# Refining a minibinder against a PilZ domain-containing protein

The starting design is a helical minibinder of 71 residues, set against a PilZ domain-containing protein from Desulfobulbaceae. All structures and outcomes described here are computed predictions, not experimental measurements.

Target sequence: MIQNEMTDKKTEKCRRSSRRVNKQVKLSISKLQYPMTNVDVNVGYTSNVSETGLCFATDELFKNGAILQLVVELVGWQHYLRTTAAIIDVQTASKPLTAVAEVVWSKKMTDNEEKYAVGVQFKDIYEDDLQAFKKFLRRMLDKKS

Starting design: SEELLERVDTALGWAEWISERRGVRSGLEALAEYISEALGRPVEPPETEEALEANEEALKARRAELLREAQ

This is the structural model for those sequences.
């Protein structure tokens, strides 16, 4: 606890930007593999989302260290893209958030033996998408009065 | 083995993801780094783009061999 304040590893700004939004959002999950054209796709729902990762529930166990492609059907994040193209183009306005993430933990849910809770950290998100996503999350956190 | 094929597919998929977003050379370097980490070796990517491309082609050829062995 005291050690969390020693350097630039942790600032109040970074701690706030890592705060989680409790929101159920549908996502599609695939193991990152080659080629990606015919991969098995699992469906899940997030329990929370942050700037650095998310937690979701799904019907497959993923090993720690597995690399996943996530397609998150997040509503509203597109408004924060650097251009106004999302407002003019309906396809862009419905664009899901696509990310690569690494599984940091996975466990069987006690109330449902066919479901697994999975926590992931983002490994890569296209830079413009990442900036829009961060703005969206910060706006959502600000709305919690 | 099936585990080796899975690792090869992950490496190539990761490289492709990076290449599409950060450029071909970055993808090839990411491939080399991923492979070195998986083998427990120091990461030492080739200096030329041609050498990096040859590395990728060799891995794809290895993948084809593994797919045939898995049948």
């Amino acid at each position: 606890m005291i050690q969390n304040e020693m350097t630039d590893k942790k600032t109040e700004k970074c701690r706030r930007s890592s705060r989680r939004v409790n929101k159920q959002v549908k996502l599609s999950i695939s193991k990152l593999q080659y080629p990606m054209t015919n991969v098995d796709v699992n469906v899940g729902y997030t329990s929370n989302v942050s700037e650095t990762g998310l937690c979701f529930a799904t019907d497959e166990l993923f090993k720690n260290g597995a690399i996943l492609q996530l397609v998150v059907e997040l509503v509203g994040w597109q408004h924060y893209l650097r251009t106004t193209a999302a407002i003019i183009d309906v396809q862009t306005a419905s664009k899901p958030l696509t990310a690569v993430a690494e599984v940091v933990w996975s466990k069987k849910m006690t109330d449902n033996e066919e479901k697994y809770a999975v926590g992931v950290q983002f490994k890569d998100i296209y830079e413009d998408d990442l900036q829009a996503f961060k703005k969206f999350l910060r706006r959502m956190l600000d709305k919690k009065s | 083995s099936e585990e080796l094929l899975e690792r090869v597919d992950t490496a190539l998929g990761w490289a492709e993801w990076i290449s599409e977003r950060r450029g071909v050379r970055s993808g090839l370097e990411a491939l080399a780094e991923y492979i070195s980490e998986a083998l427990g070796r120091p990461v030492e990517p080739p200096e030329t783009e041609e050498a990096l491309e040859a590395n990728e082609e060799a891995l794809k050829a290895r993948r084809a061999e593994l797919l045939r062995e898995a049948q």

The binder's first helix lies across a surface of strands and loops. Its Thr10 rests on target Ile67, its Trp14 on target Leu32, Val100, Lys123 and Asp124, and its Trp17 on target Gln69, Thr98, Ala99 and Val100. Binder Asp9, Leu12 and Glu16, with Lys60 and Arg63 from the third helix, gather around target Tyr34. Salt bridges join binder Glu6 to target Lys31 and binder Arg22 to target Asp124.

This design is the first lead. Each variant carries one replacement in the binder and is compared with the current lead.

## 1. K60R

K60R underperforms the starting design in silico. Lys60, in the third helix, lies against target Tyr34 and hydrogen-bonds to it, whereas the arginine variant has no reliable pose. The charge is conserved, so the broader guanidinium group may simply fit less well.

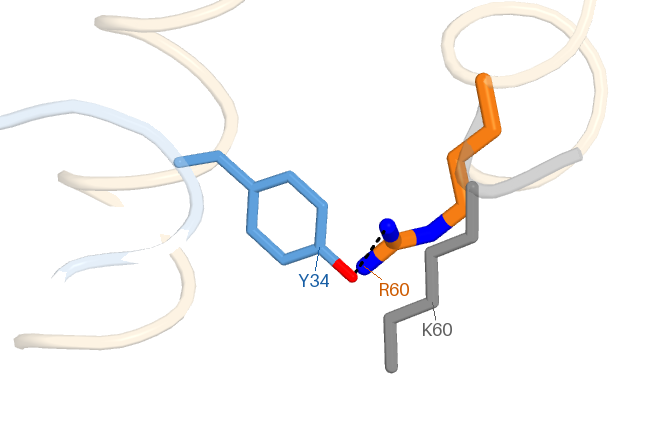
K60R beside target Tyr34, with the old side chain in gray, the new one in orange and target residues in blue. These views use one predicted model apiece and draw its polar contacts as dashes; the discussion ignores those that don't recur across predictions.

## 2. E16Q

With E16Q, predicted affinity is essentially unchanged. Glutamine rests against target Tyr34 just as glutamate does, which suggests that this first-helix position does not need a negative charge. The current lead keeps Glu16.

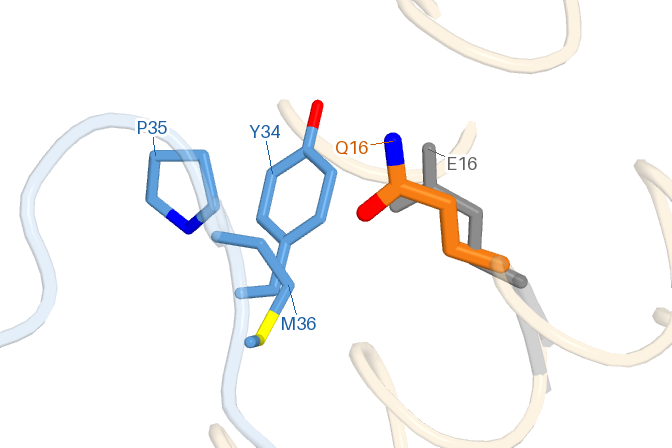
E16Q with target Tyr34, Pro35 and Met36.

## 3. L12A

Predicted affinity decreases with L12A. Leu12, in the first helix, lays its nonpolar side chain against target Tyr34. Alanine's methyl group is probably too short to cover the ring, and no dependable binding arrangement emerges.

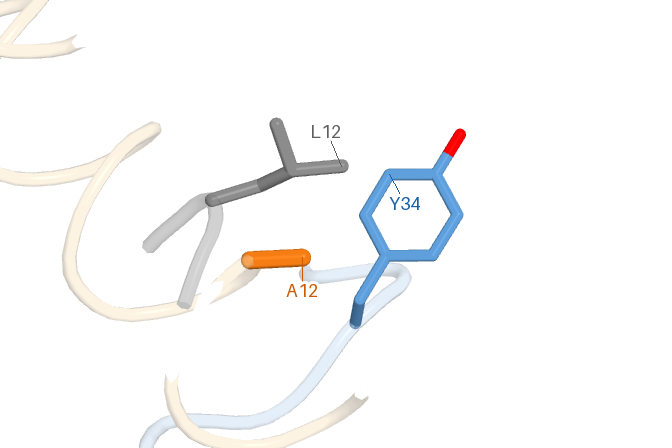
L12A next to target Tyr34.

## 4. E16H

E16H underperforms in silico, leaving the binder's placement uncertain. Glutamate and glutamine both lie along target Tyr34, so the site may suit a slender, flexible side chain better than a rigid imidazole ring.

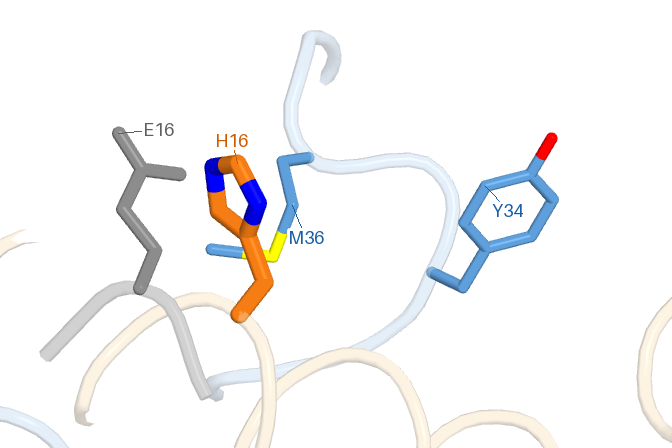
E16H with target Tyr34 and Met36.

## 5. L12V

For L12V, predicted affinity decreases. Leucine's contact with target Tyr34 gives way to an unresolved pose. Valine is nonpolar but shorter, and its β-branching is less favorable in a helix, so hydrophobicity alone seems insufficient.

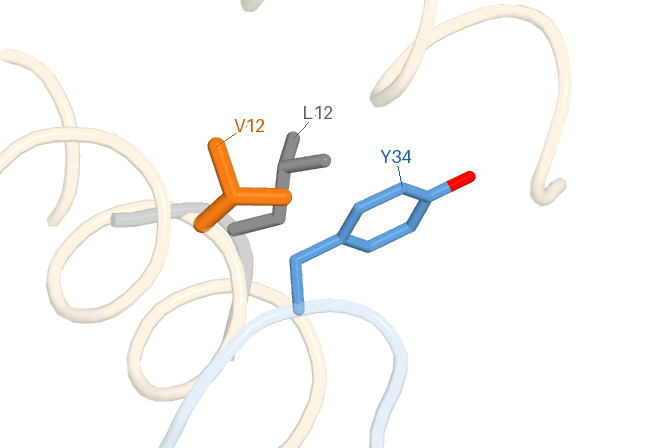
L12V beside target Tyr34.

## 6. G13V

The G13V variant underperforms in silico. Gly13, in the first helix, only grazes target Leu32, Gln33 and Tyr34, and with valine the complex cannot be modelled confidently. What looks like spare room may be clearance that the helix needs to approach this loop.

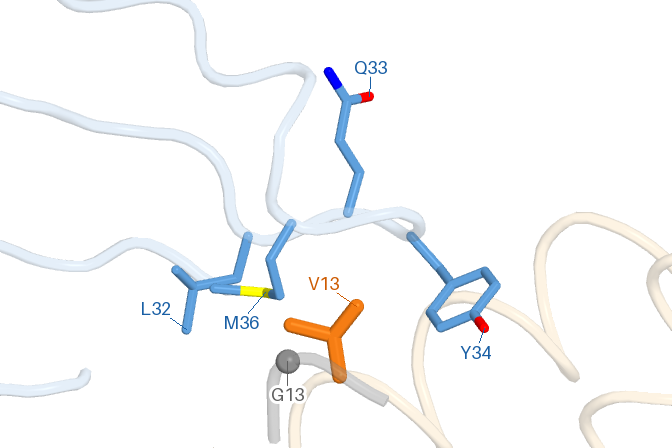
G13V facing target Leu32, Gln33, Tyr34 and Met36.

## 7. L12Q

L12Q decreases predicted affinity. Glutamine has reach, but it offers a polar amide where leucine presents hydrocarbon to target Tyr34, and the pose is again uncertain. Together, the replacements at this position suggest that both size and nonpolar character matter.

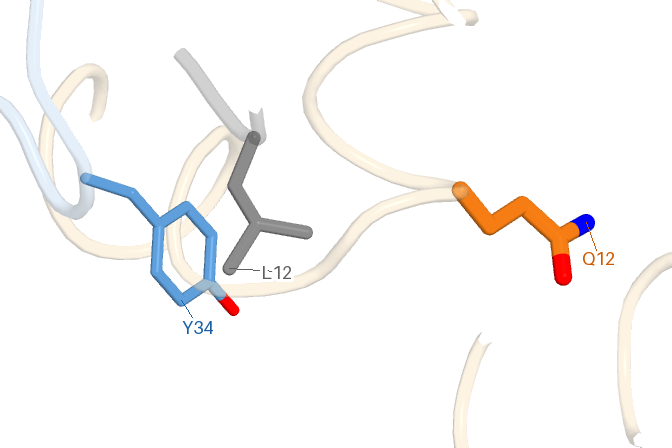
L12Q near target Tyr34, with the variant superimposed on the earlier design's pose.

## 8. G13K

Against the current lead, G13K underperforms in silico. Glycine's light touch on target Leu32, Gln33 and Tyr34 is exchanged for no trustworthy pose at all. Since flexible, charged lysine and compact, nonpolar valine both lose ground, crowding is the likely shared cause.

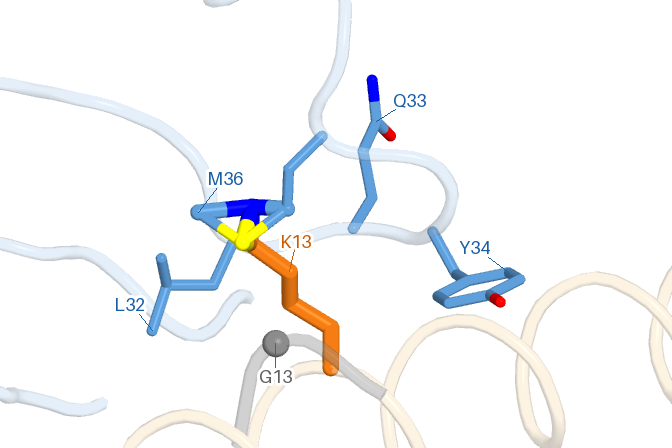
G13K with target Leu32, Gln33, Tyr34 and Met36.

## 9. N55L

N55L outperforms the starting design in silico by a wide margin and becomes the current lead. Neither asparagine nor leucine at this third-helix position makes a lasting contact with the target. Elsewhere, binder Trp14 gains a hydrogen bond to target Asp124, and binder Val24 settles against target Glu127 with a backbone-to-backbone hydrogen bond. The salt bridge from binder Arg22 to target Asp124 disappears.

Leucine favors helices more than asparagine does and may steady the binder's fold, but the contacts do not reveal how the effect reaches the interface.

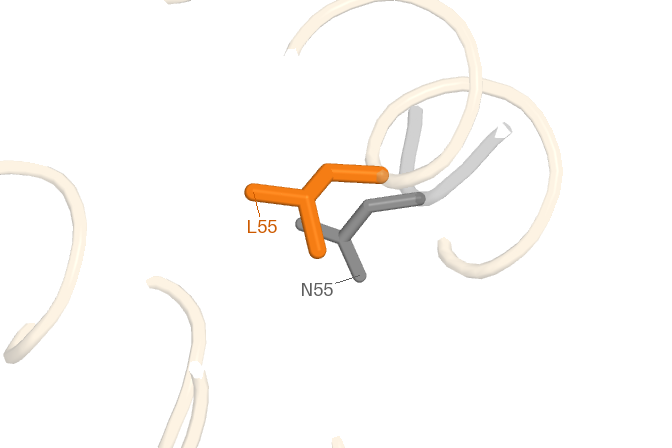
N55L, with the earlier binder superimposed on the variant's pose and no target residue near enough to draw.

## 10. W14D

Predicted affinity decreases sharply with W14D. In the current lead, Trp14 spans target Leu32, Ile67, Val100, Lys123 and Asp124, and hydrogen-bonds to the last of these. Aspartate yields no credible pose. It probably leaves the nonpolar patch uncovered while bringing a negative charge close to target Asp124.

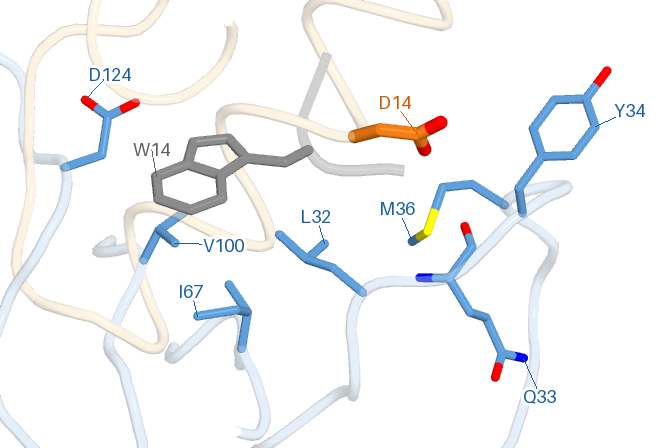
W14D superimposed on the earlier design's pose, with target residues including Leu32, Ile67, Val100 and Asp124.

## 11. R22P

R22P increases predicted affinity and is carried forward alongside N55L. Arg22, in the loop after the first helix, has a backbone hydrogen bond with target Tyr126. Proline only brushes that residue, while binder Asp9 gains contact with target Gln33. The arginine's salt bridge is already absent from the lead, and proline's restricted backbone may help hold the loop in a useful shape.

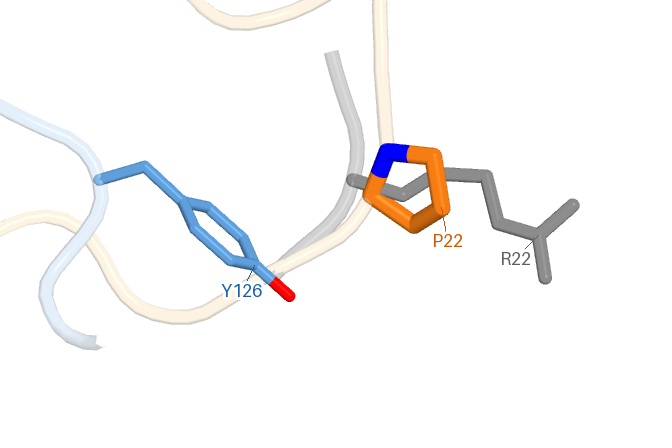
R22P beside target Tyr126.

## 12. R63I

R63I underperforms the current lead heavily in silico. Arg63 reaches from the third helix to lie against target Tyr34, which the shorter isoleucine scarcely meets. Binder Lys60 also loses its packing on that tyrosine, and binder Arg25 leaves target Asp124, although binder Trp17 gains contact with target Thr98. Enclosing the tyrosine appears to require a long side chain here.

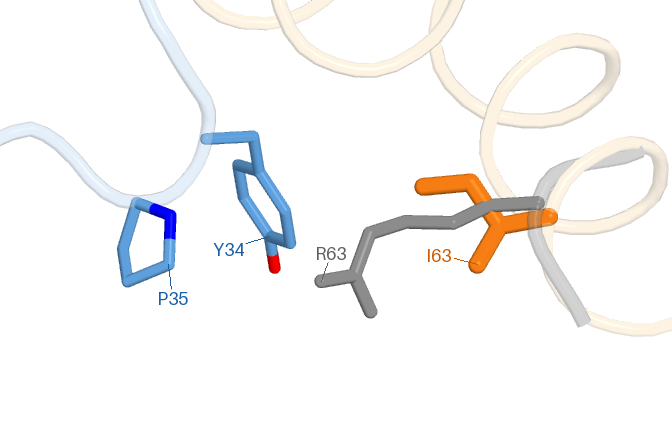
R63I with target Tyr34 and Pro35.

## 13. R25A

With R25A, predicted affinity increases, and the current lead becomes N55L+R22P+R25A. In the binder's loop, Arg25 rests on target Asp124 and Tyr126, whereas alanine only skims these and Ile125. Binder Trp17 gains a backbone hydrogen bond to target Tyr126, while binder Val24 loses its packing on target Glu127. Removing a bulky, flexible side chain may let the neighboring main chain seat more favorably.

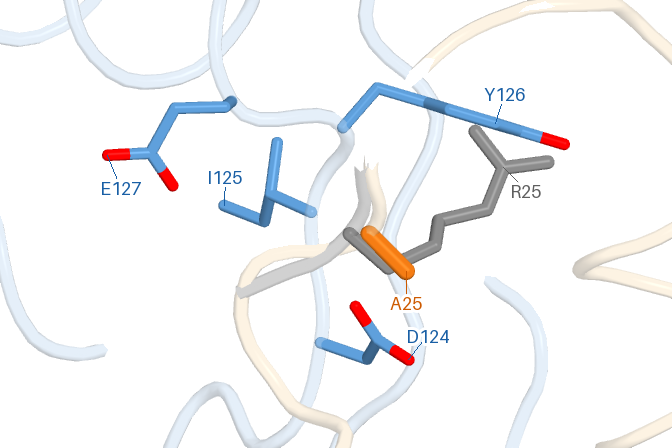
R25A with target Asp124, Ile125, Tyr126 and Glu127.

## 14. G27Y

G27Y brings a large decrease in predicted affinity. The loop residue Gly27 hydrogen-bonds through its backbone to target Asp124, but tyrosine merely leans on that residue. Binder Trp14 loses its own hydrogen bond to the same aspartate, and the contacts of binder Asp9 with target Gln33 and binder Trp17 with target Ile125 vanish. The loop probably depends on glycine's small size or backbone freedom.

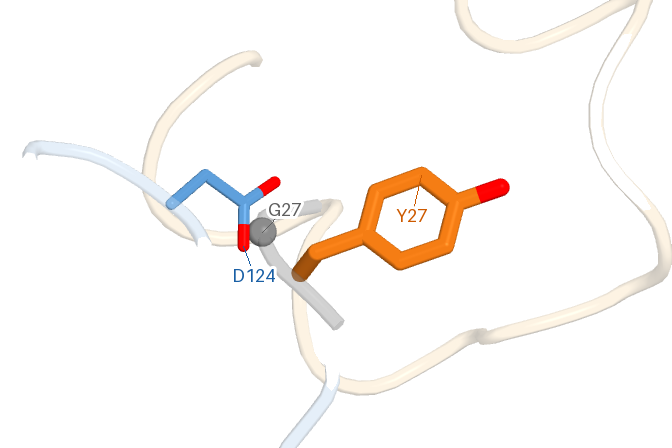
G27Y near target Asp124, with the earlier binder superimposed on the variant's pose.

## 15. W14Y

In silico, W14Y underperforms by a large margin. Tyrosine retains target Leu32 and Val100 but loses Ile67, Lys123 and Asp124, including the hydrogen bond. The surroundings shift too: binder Trp17 gains target Leu32 and a hydrogen bond to Gln69 but leaves Ala99, and binder Thr10 loses its hydrogen bond to the backbone of target Leu32.

Taken with W14D, this suggests that the site needs the whole indole, which combines a broad nonpolar face with a well-placed NH donor.

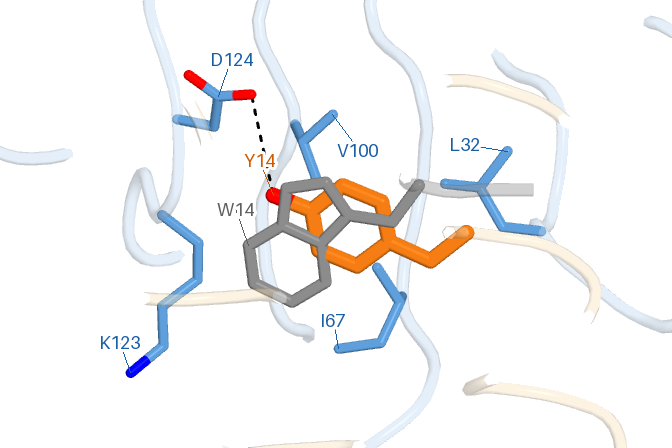
W14Y among target Leu32, Ile67, Val100, Lys123 and Asp124.

## 16. D9E

D9E performs about level with the current lead in silico and is not adopted. Glutamate gives up aspartate's contact with target Gln33, but it keeps the packing and backbone-to-backbone hydrogen bond with target Tyr34. That bond does not involve the side chain, which may explain why this first-helix position tolerates an extra methylene group.

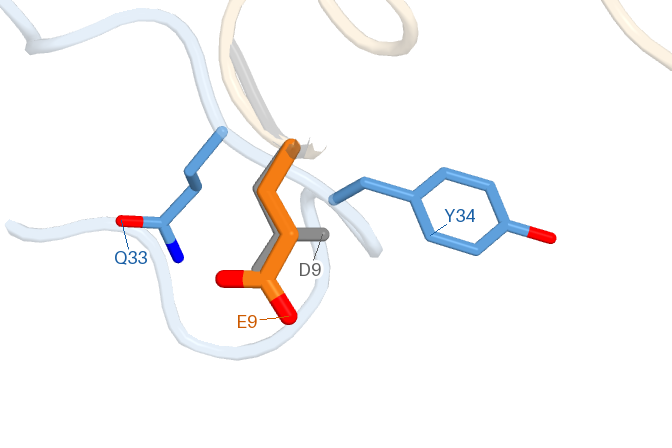
D9E with target Gln33 and Tyr34.

## 17. E20F

Predicted affinity decreases steeply for E20F. Glu20, at the end of the first helix, has only marginal contact with target Tyr126, and phenylalanine finds no consistent partner. The contacts do not explain so large a loss, though an exposed nonpolar ring or the missing charge could unsettle the binder.

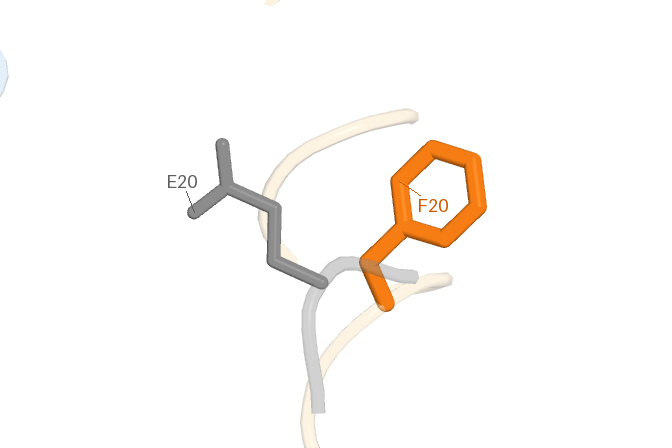
E20F, with no target residue close enough to draw.

## 18. E6M

E6M leaves predicted affinity about where it is, and the current lead stands. Glu6, early in the first helix, forms salt bridges with target Lys31 and Lys63, while methionine makes no persistent contact. These ion pairs probably add little, as is common when water competes for charges at the edge of an interface.

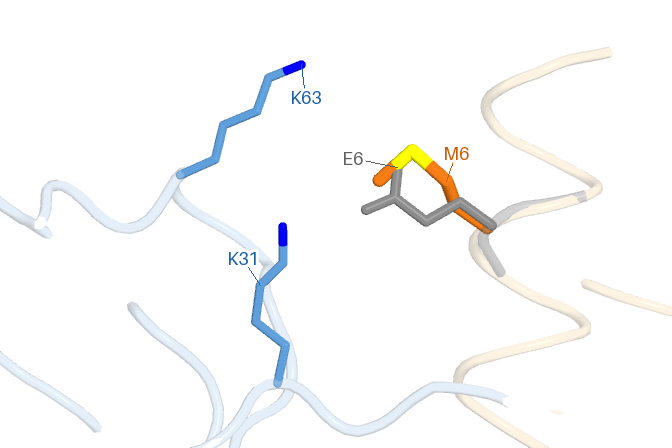
E6M with target Lys31 and Lys63.

## The resulting design

The best design overall is N55L+R22P+R25A, which far outperforms the start in silico and has a confidently predicted interface.

Its sequence is: SEELLERVDTALGWAEWISERPGVASGLEALAEYISEALGRPVEPPETEEALEALEEALKARRAELLREAQ

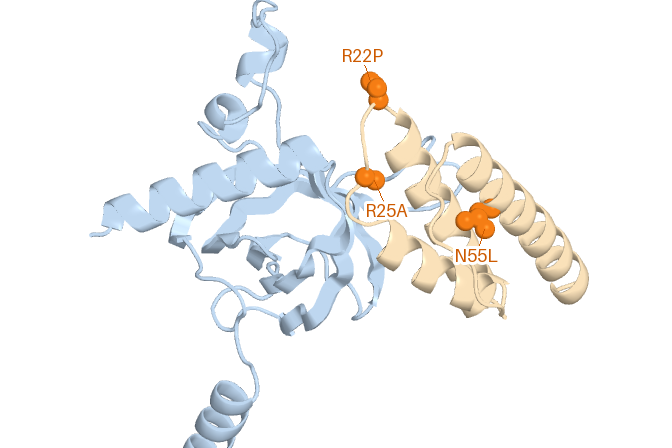
The final complex, with the target in pale blue, the binder in pale orange and the side chains that differ from the start as orange spheres.

## What this target wants from a binder

The predictions favor a helix carrying tryptophan at binder position 14, covering target Leu32, Ile67 and Val100 and hydrogen-bonding to Asp124. Binder Trp17 extends this surface from target Gln69 to Tyr126, although no variant tests it.

Around target Tyr34, they favor nonpolar Leu12, the long side chains of Lys60 and Arg63, and glutamate or glutamine at binder position 16. Glycine at position 13 appears to let the helix approach closely.

Along target Asp124 to Glu127, the modelled fit relies largely on backbone hydrogen bonds, including those of binder Val24, Ser26 and Gly27. Here the predictions prefer proline at binder position 22 and alanine at 25 to arginines. Away from the interface, they strongly favor leucine at 55. Binder position 6 tolerates methionine, and position 9 accepts either acidic residue.

The changes to avoid, by these predictions, are adding bulk at binder Gly13 or Gly27, shrinking Trp14, shortening Leu12 or Arg63, and making position 12 polar. Histidine at 16, phenylalanine at 20 and even the conservative arginine at 60 are also disfavored.